User: What chemical problem does this site pose for a nanobody?

Reply: The target is a MazF family transcriptional regulator from Candidatus Desulfobacillus denitrificans. The site mixes nonpolar side chains with charged ones and exposed backbone, so a binder has to cover greasy surface without stranding polar groups away from water. All the structures and binding effects here are computed, not measured.

User: Here are the sequences, each numbered sequentially rather than by an antibody scheme.

Target: MTNSDDARIRSWDVVILPFPFTERNAAKVRPAVVVSSEALHGRAGKFFLAMITSAGHAPVEGDVGISDIETAGLPVDSRVRPSKLATVERSAFRKRIGTLPKADRLHVLSSLHRFLAS

Starting nanobody: EVQLVESGGGLVQPGGSLRLSCAASGRTDTLFMMGWFRQAPGQEREFVALIFLNRPITDYSDSAKGRFTISRDNAKNTVYLQMNSLKPEDTGVYFCAAGDAGPWEFEYWGQGTQVTVSS

Co-folded model of the target and the binder:
């Protein structure tokens, strides 16, 4: 089972990582979803993350409700926050905890596209 | 609020085992994760293991993988750290920590229990 914890991180995986991202021993952790393509992961070794917040916090424009928190591995109702992006390397991740439900992915992509320069 | 009480620390020879316990009391209904950190003299506090209380999710530091196992007994609001194959570098004060889902932070801390691995 420990070998599966080192498995490749893929698009739409939900992960937790320490905060700040460079402090592996930090007492703070943050959930996020991988929104980058596999091409970026393999070619550059980088991952784009959209941060996840609990639904109890005030919503921000572009947030996407997570339709199935059990599949996502999350303990409470939560939203993806496409306006809060980070770029990290694999070493920043503590653990993969689930996967974003397929039904939510187009909404996240739509929000991301709205926020990108045109 | 939330109180965490560790027990099970002590002196053990290299290769030996110890089982740490952490009992949570107070307003525990919102806790979603618990974990263990350790600190040797002159060193920064270091993550050891975490467990989600409502999901079958555990994680370990590289130094703990394969030797330590975190587990829980929800009926007792207690988390355990089984430490096997102990080495002198495992020596330190072991702190239990717990956190709520909203902040995603280990907010509550025990006072620590000493683990000493030496011949």
């Amino acid at each position: 089972m420990t070998n599966s914890d080192d498995a490749r991180i893929r698009s739409w995986d939900v992960v937790i990582l320490p905060f700040p991202f460079t402090e592996r021993n930090a007492a703070k952790v943050r959930p996020a979803v991988v929104v980058s393509s596999e091409a970026l992961h393999g070619r550059a070794g980088k991952f784009f993350l959209a941060m996840i917040t609990s639904a109890g916090h005030a919503p921000v424009e572009g947030d996407v409700g997570i339709s199935d928190i059990e599949t996502a591995g999350l303990p409470v109702d939560s939203r993806v926050r496409p306006s809060k992006l980070a770029t990290v390397e694999r070493s920043a991740f503590r653990k993969r905890i689930g996967t974003l439900p397929k039904a939510d992915r187009l909404h996240v992509l739509s929000s991301l596209h709205r926020f990108l320069a045109s | 609020e939330v109180q965490l009480v560790e027990s099970g620390g002590g002196l053990v020879q290299p290769g030996g085992s110890l089982r740490l316990s952490c009992a949570a009391s107070g307003r525990t209904d919102t806790l979603f994760m618990m974990g263990w950190f350790r600190q040797a003299p002159g060193q920064e506090r270091e993550f050891v293991a975490l467990i989600f209380l409502n999901r079958p999710i555990t994680d370990y530091s590289d130094s703990a993988k394969g030797r330590f196992t975190i587990s829980r007994d929800n009926a007792k609001n207690t988390v355990y750290l089984q430490m096997n194959s102990l080495k002198p570098e495992d020596t330190g004060v072991y702190f239990c920590a717990a956190g709520d889902a909203g902040p995603w932070e280990f907010e509550y801390w025990g006072q620590g229990t000493q683990v000493t691995v030496s011949s």

The binder's F106, in CDR3, rests against target A27 and shares a backbone hydrogen bond with it. Is F106I tolerated without loss of affinity?

Reply: No, affinity is predicted to drop. Isoleucine keeps the packing and the bond, and binder G102 gains a backbone hydrogen bond to target S54, so the contacts do not explain the loss. The starting design stays.

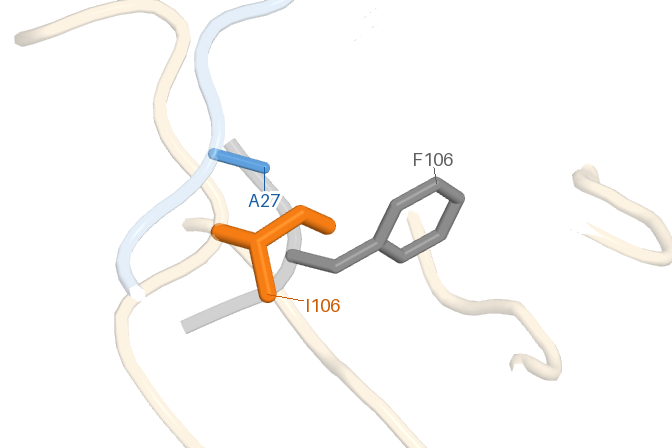
F106I beside target A27, with the old side chain gray, the new one orange and target residues blue. Dashes in these pictures mark polar contacts in a single prediction; only those that persist from model to model count as bonds in the text.

User: The binder's M33, in CDR1, has no lasting contact with the target. Should I worry that M33I might wreck binding?

Reply: Yes, binding is predicted to worsen. Isoleucine makes no lasting contact either, so the cause is unclear. The replacement is dropped.

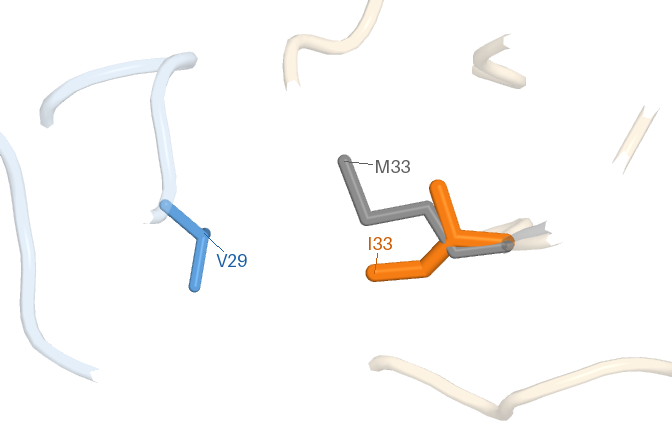
M33I near target V29.

User: Now combine F32W, M33I and W104L. In CDR1, F32 touches target P75 and M33 nothing. In CDR3, W104 lies against target I16, V29, P31, L74 and P75, with a backbone hydrogen bond to V29. Does this variant show enhanced affinity?

Reply: Yes, predicted affinity is enhanced, making this the best design so far. The binder shifts. W32 covers target V29 and P75, I33 still touches nothing, and L104 keeps the backbone bond while meeting target P31, S54 and P75. Binder framework residues reach target F19 and F21, though binder R55 lets go of target E70 and L74. Redistributing aromatic bulk may allow a better fit, but no single replacement can take the credit.

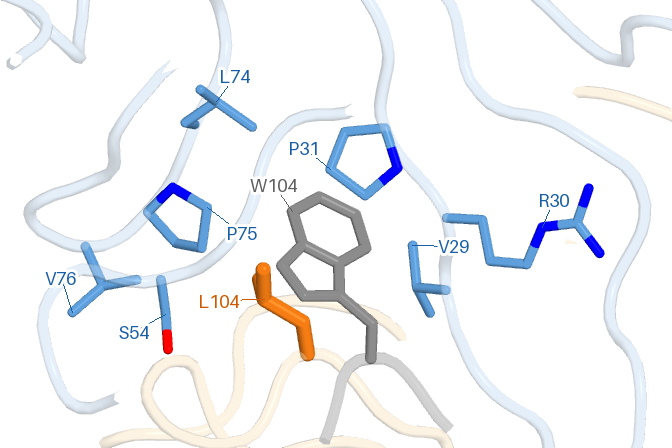
W104L among target V29, P31, S54, L74 and P75.

User: The binder's D59, in CDR2, now sits against target R94 and K95, forming a salt bridge with R94. Can the D59G variant out-bind the best design so far?

Reply: No, it is predicted to fall far short and is set aside. No reliable binding arrangement emerges. Glycine cannot form the salt bridge, which probably helps anchor this pose.

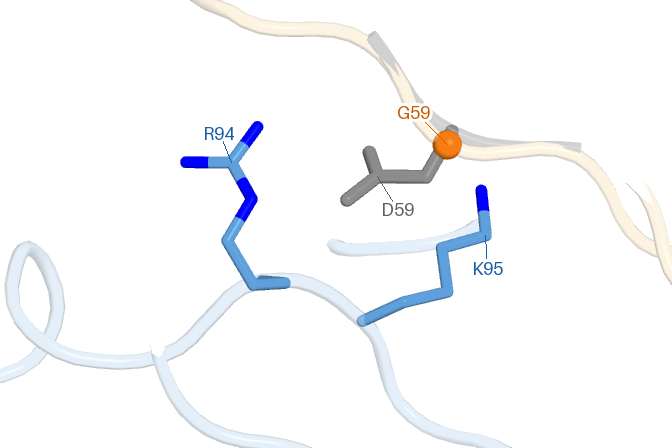
D59G, laid onto the earlier design's pose, with target R94 and K95.

User: Take D29S, D59G and F106I together. Binder D29, in CDR1, is clear of the target, D59 has its salt bridge, and F106 contacts target F19, A27 and V29. Do these strengthen the binder's hold?

Reply: No, modelled binding gets much weaker, so none is kept. In a shifted pose, S29 stays clear, G59 only grazes target R94 and K95, and I106 retains just target V29. Losing the salt bridge is again a plausible contributor.

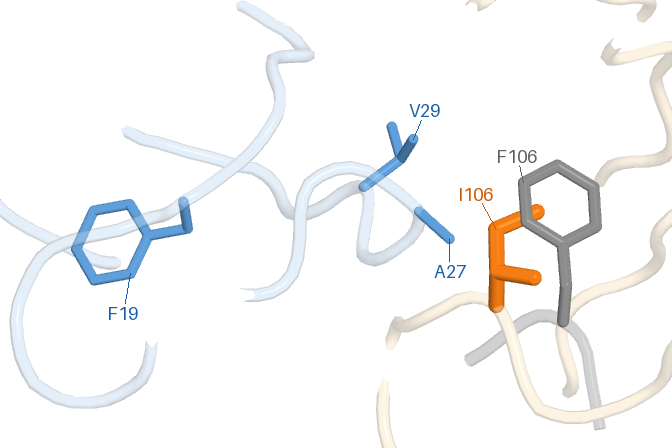
F106I with target F19, A27 and V29.

User: Binder L31, in CDR1, and G99 and P103, in CDR3, have no consistent target contacts. What do L31I, G99I and P103S do to binding?

Reply: A predicted decline, so the variant is dropped. The binder moves, with I99 meeting target V29, S103 brushing target S54 and H57, and I31 remaining free. Binder W32 trades target V29 for I97, and the framework leaves target F21. The new contacts apparently fail to repay those lost.

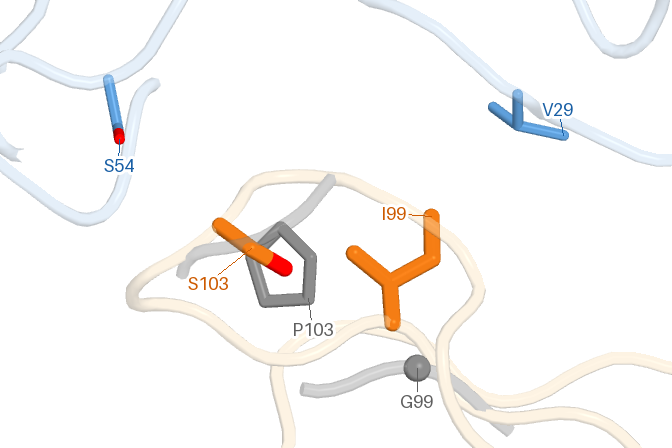
P103S and G99I with target V29 and S54.

User: Suppose G99I and P103S, at those same contact-free positions, come with F106I, replacing the ring that touches target F19, A27 and V29. Is that tolerated?

Reply: Yes, and computed affinity even improves, so all three carry forward. The pose shifts and the framework again leaves target F21. Both I99 and I106 lean on target V29, S103 skims target S54 and H57, and binder W32 leaves V29 for target I16, L74 and I97. The tryptophan may now cover the nonpolar patch more fully. Since F106I loses on the starting design, its effect seems to depend on its neighbors.

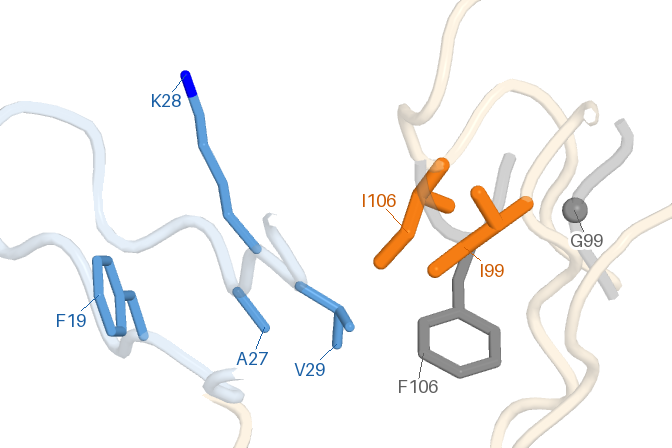
F106I and G99I with target F19, A27, K28 and V29.

User: In this pose, binder D59 lies against target R94 and K95 without a salt bridge. I'm worried D59G might wreck binding. Should I be?

Reply: No, it is predicted to enhance binding and joins the best design so far. G59 lightly touches target F93, and binder F47 and L50 now settle against that ring, although binder E105 loses target R30. With no salt bridge to sacrifice, removing the aspartate probably makes room for nonpolar packing. The same replacement can thus have opposite effects in different poses.

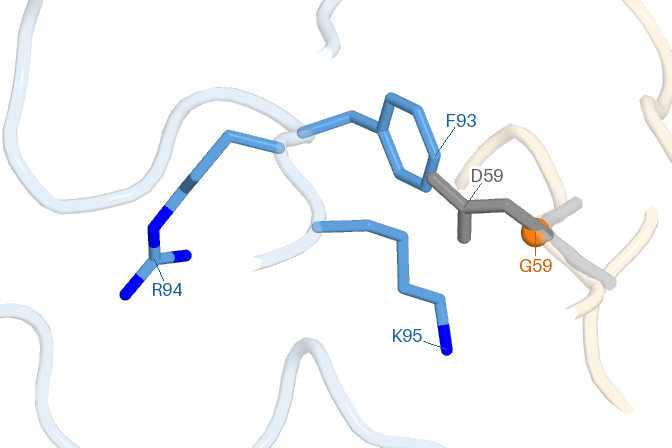
D59G with target F93, R94 and K95.

User: Consider L31I, N54R and E107K, in the binder's CDR1, CDR2 and CDR3 respectively. None of the old residues holds a target contact. Is affinity enhanced over the best design so far?

Reply: Yes, the prediction is enhanced affinity, and all three are kept. The new residues make no lasting contacts either, though binder E105 regains target R30. Altered charge or loop shape might contribute, but the contacts offer little explanation.

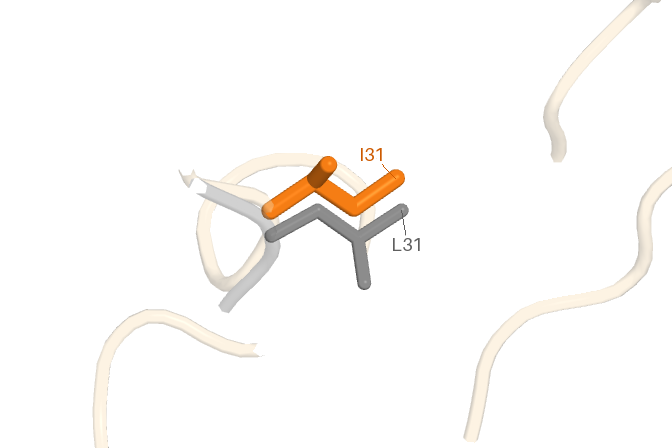
L31I, with no target residue close enough to be drawn.

User: Can a variant with I57P, G59P and L104R out-bind that design? Binder I57, in CDR2, rests on target K95, G59 grazes target F93 and K95, and L104 nestles among target P31, T53, S54, P75 and V76.

Reply: No, it is expected to fall far short, with no dependable placement on the target, and is discarded. Prolines may distort CDR2, while arginine would bring a charge into a largely nonpolar pocket. Either could be responsible.

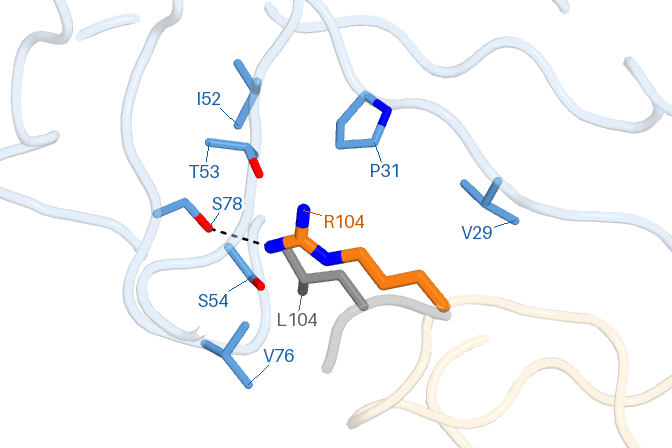
L104R with target P31, T53, S54 and V76.

User: Binder I99 presses against target V29. Does I99Q strengthen the hold?

Reply: No, predicted binding gets weaker, so isoleucine stays. Glutamine hydrogen bonds to the backbone of target V29, while binder W32 loses target I97. A polar group pays to shed its water, and the new bond probably does not cover that cost and the lost packing.

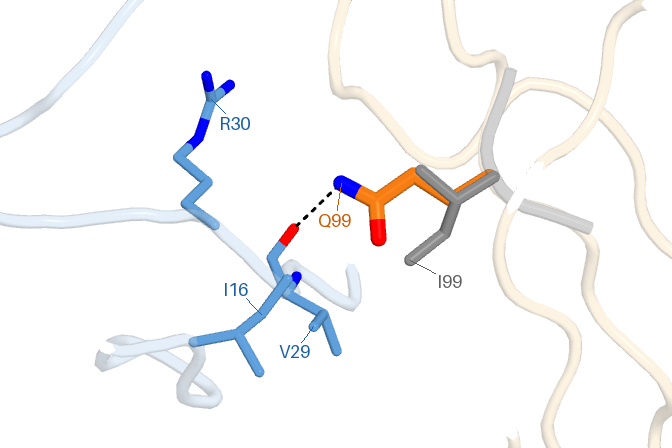
I99Q with target I16, V29 and R30.

User: Binder L50, in CDR2, contacts target F93, G59 brushes target F93 and K95, and E105, in CDR3, forms a salt bridge with target R30. Sum up L50V, G59Q and E105D.

Reply: Decline, as modelled, and none carries forward. D105 keeps the salt bridge and hydrogen bonds to target H57, while Q59 only skims target I16, R94 and K95. However, both V50 and binder F47 are now off target F93. Uncovering that ring is a likely cost.

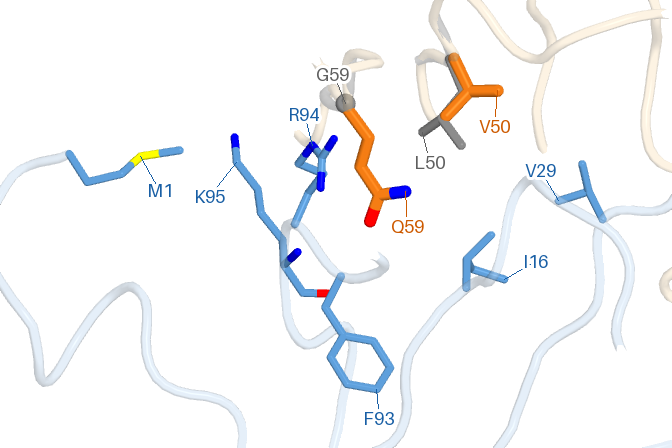
G59Q and L50V with target I16, F93, R94 and K95.

User: Are R55K, A101N and L104F tolerated together? Binder R55, in CDR2, hydrogen bonds to the backbone of target I97, A101, in CDR3, touches target P75, and L104 occupies its pocket.

Reply: No, a large loss of affinity is predicted, and the variant is dropped. The binder shifts, K55 pairs with target E70, N101 grazes target S54, P75 and V76, and F104 extends to target S78. Binder K65 also forms a salt bridge with target D6. But binder I33 loses the contact it has acquired with target I16, and F47 and L50 lose target F93. Extra bulk in CDR3 may pry the binder off surfaces worth more than the new salt bridges.

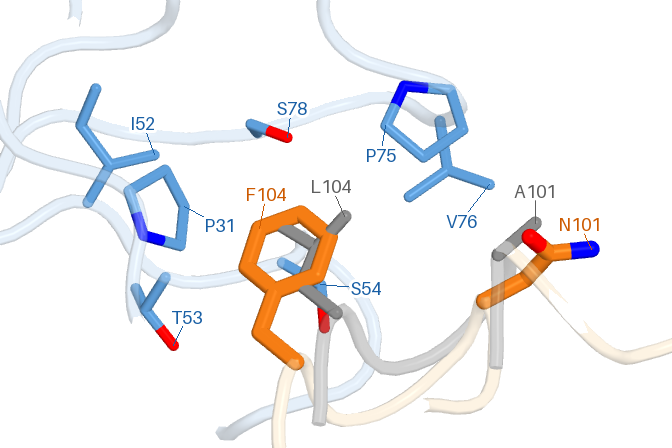
L104F and A101N with target P31, S54, P75, V76 and S78.

User: Binder W32 covers target I16, L74, P75 and I97, F52, in CDR2, shares I16 and I97, and S103 skims target S54 and H57. Should I worry about W32M, F52L and S103N?

Reply: Yes, binding is predicted to worsen greatly, so they are left behind. No convincing complex forms. Methionine and leucine are nonpolar, but probably cannot cover the patch as broad rings do, though S103N may also contribute.

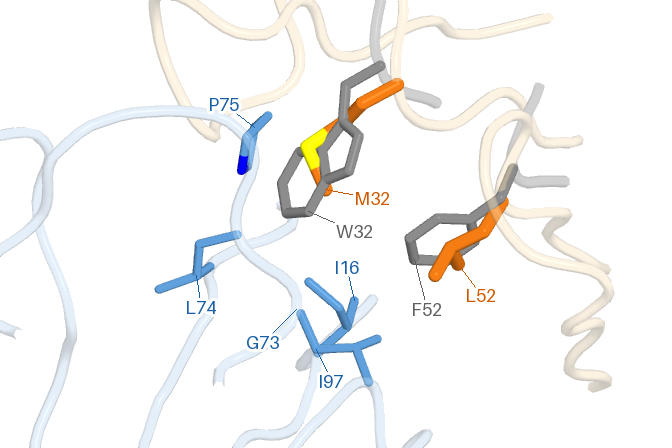
W32M and F52L with target I16, L74, P75 and I97.

User: Do I57L, I99D and S103N enhance affinity? Binder I57 rests on target K95, I99 on target V29, and S103 lightly on target S54 and H57.

Reply: No, computed affinity is sharply diminished, and the best design so far stands. L57 only brushes target I97, D99 makes no lasting contact, and N103 meets target H57. Binder I33 and L50 lose target I16 and F93. A charge beside a valine is a plausible culprit, in keeping with I99Q, but is not isolated here.

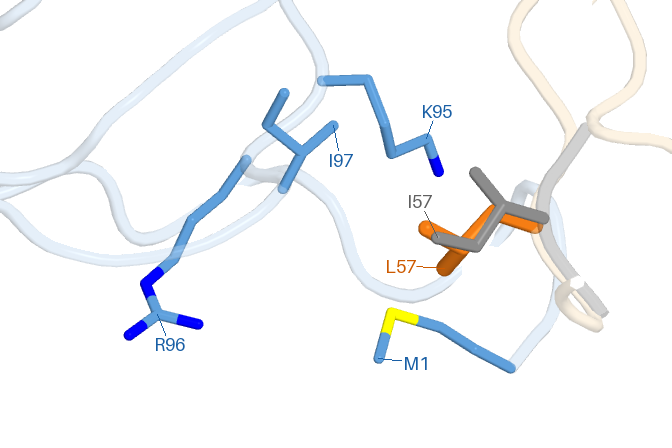
I57L with target K95, R96 and I97.

User: Can I57V, T58V and S103K out-bind it? Binder I57 and S103 start with those same contacts, and T58, in CDR2, hydrogen bonds through its backbone to target K95.

Reply: No, this variant is predicted to fall short and is not kept. V57 still touches target K95, V58 preserves the backbone bond, and K103 lies against target H57. The contacts give no clear reason for the loss.

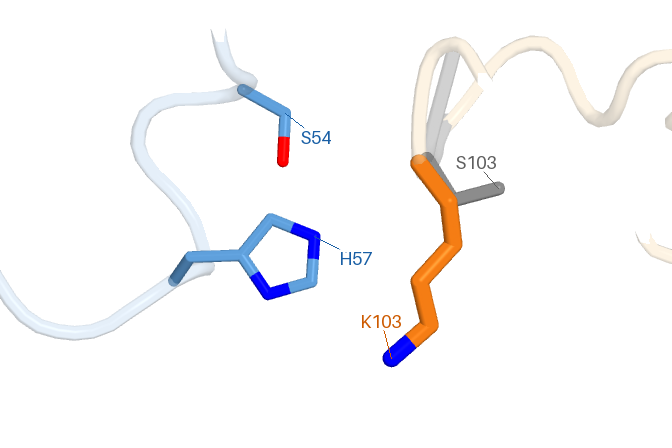
S103K with target S54 and H57.

User: Binder G59 grazes target F93 and K95, L104 sits in its pocket, and E105 pairs with target R30. Do G59V, L104H and E105D strengthen binding?

Reply: No, modelled binding gets far weaker. V59 meets target R94 and K95, H104 hydrogen bonds to target S78 but leaves T53 and V76, and D105 keeps the salt bridge. The binder's I33 loses target I16, and its F47 and L50 lose target F93. Once more, lost nonpolar packing seems to outweigh added polar contacts.

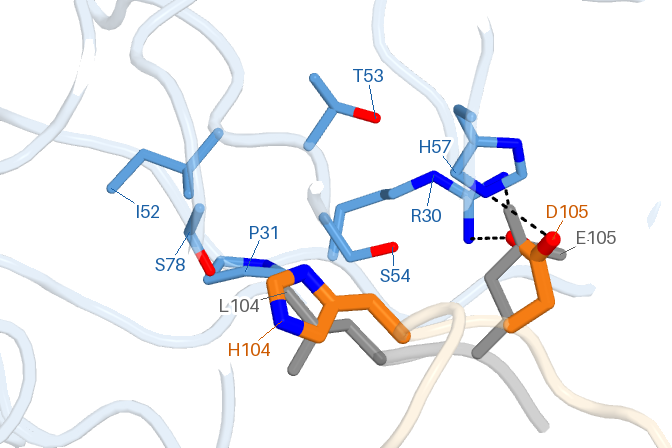
L104H and E105D with target R30, P31, S54, H57 and S78.

User: Which design is best overall, and what does this target want?

Reply: It carries L31I, F32W, M33I, N54R, D59G, G99I, P103S, W104L, F106I and E107K. It is predicted to bind far better than the start, with a confidently modelled interface.

Final nanobody: EVQLVESGGGLVQPGGSLRLSCAASGRTDTIWIMGWFRQAPGQEREFVALIFLRRPITGYSDSAKGRFTISRDNAKNTVYLQMNSLKPEDTGVYFCAAIDAGSLEIKYWGQGTQVTVSS

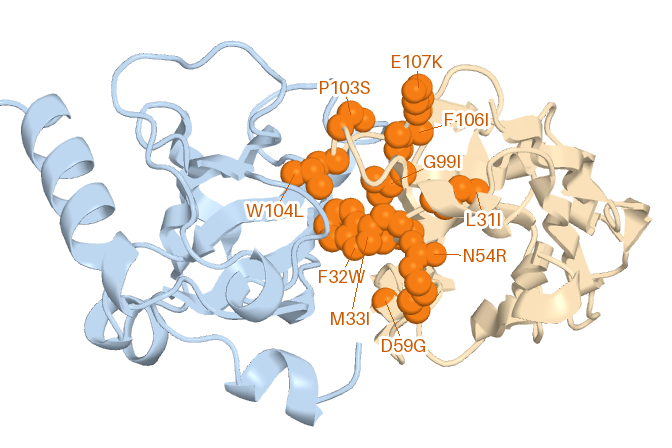
The whole final complex, with the target pale blue, the binder pale orange and side chains that differ from the start as orange spheres.

The predictions favor broad aromatic rings at binder positions 32 and 52 over the patch around target I16 and I97, a nonpolar residue at binder 99 against target V29, and leucine at binder 104 between target P31, P75 and V76. They favor glycine at binder 59, apparently letting binder F47 and L50 reach target F93, but only in a pose where aspartate there has no salt bridge to lose. Polar links complete the interface: binder E105 pairs with target R30, R55 bonds to the backbone of target I97, and the backbones of binder T58 and G102 bond to target K95 and S54.

The predictions disfavor polar residues at binder 99. Less certainly, because those replacements come in groups, they disfavor prolines in CDR2, smaller side chains at binder 32, 50 and 52, and bulky or polar ones at 104. Above all, they argue against gaining a hydrogen bond or salt bridge at the expense of nonpolar packing.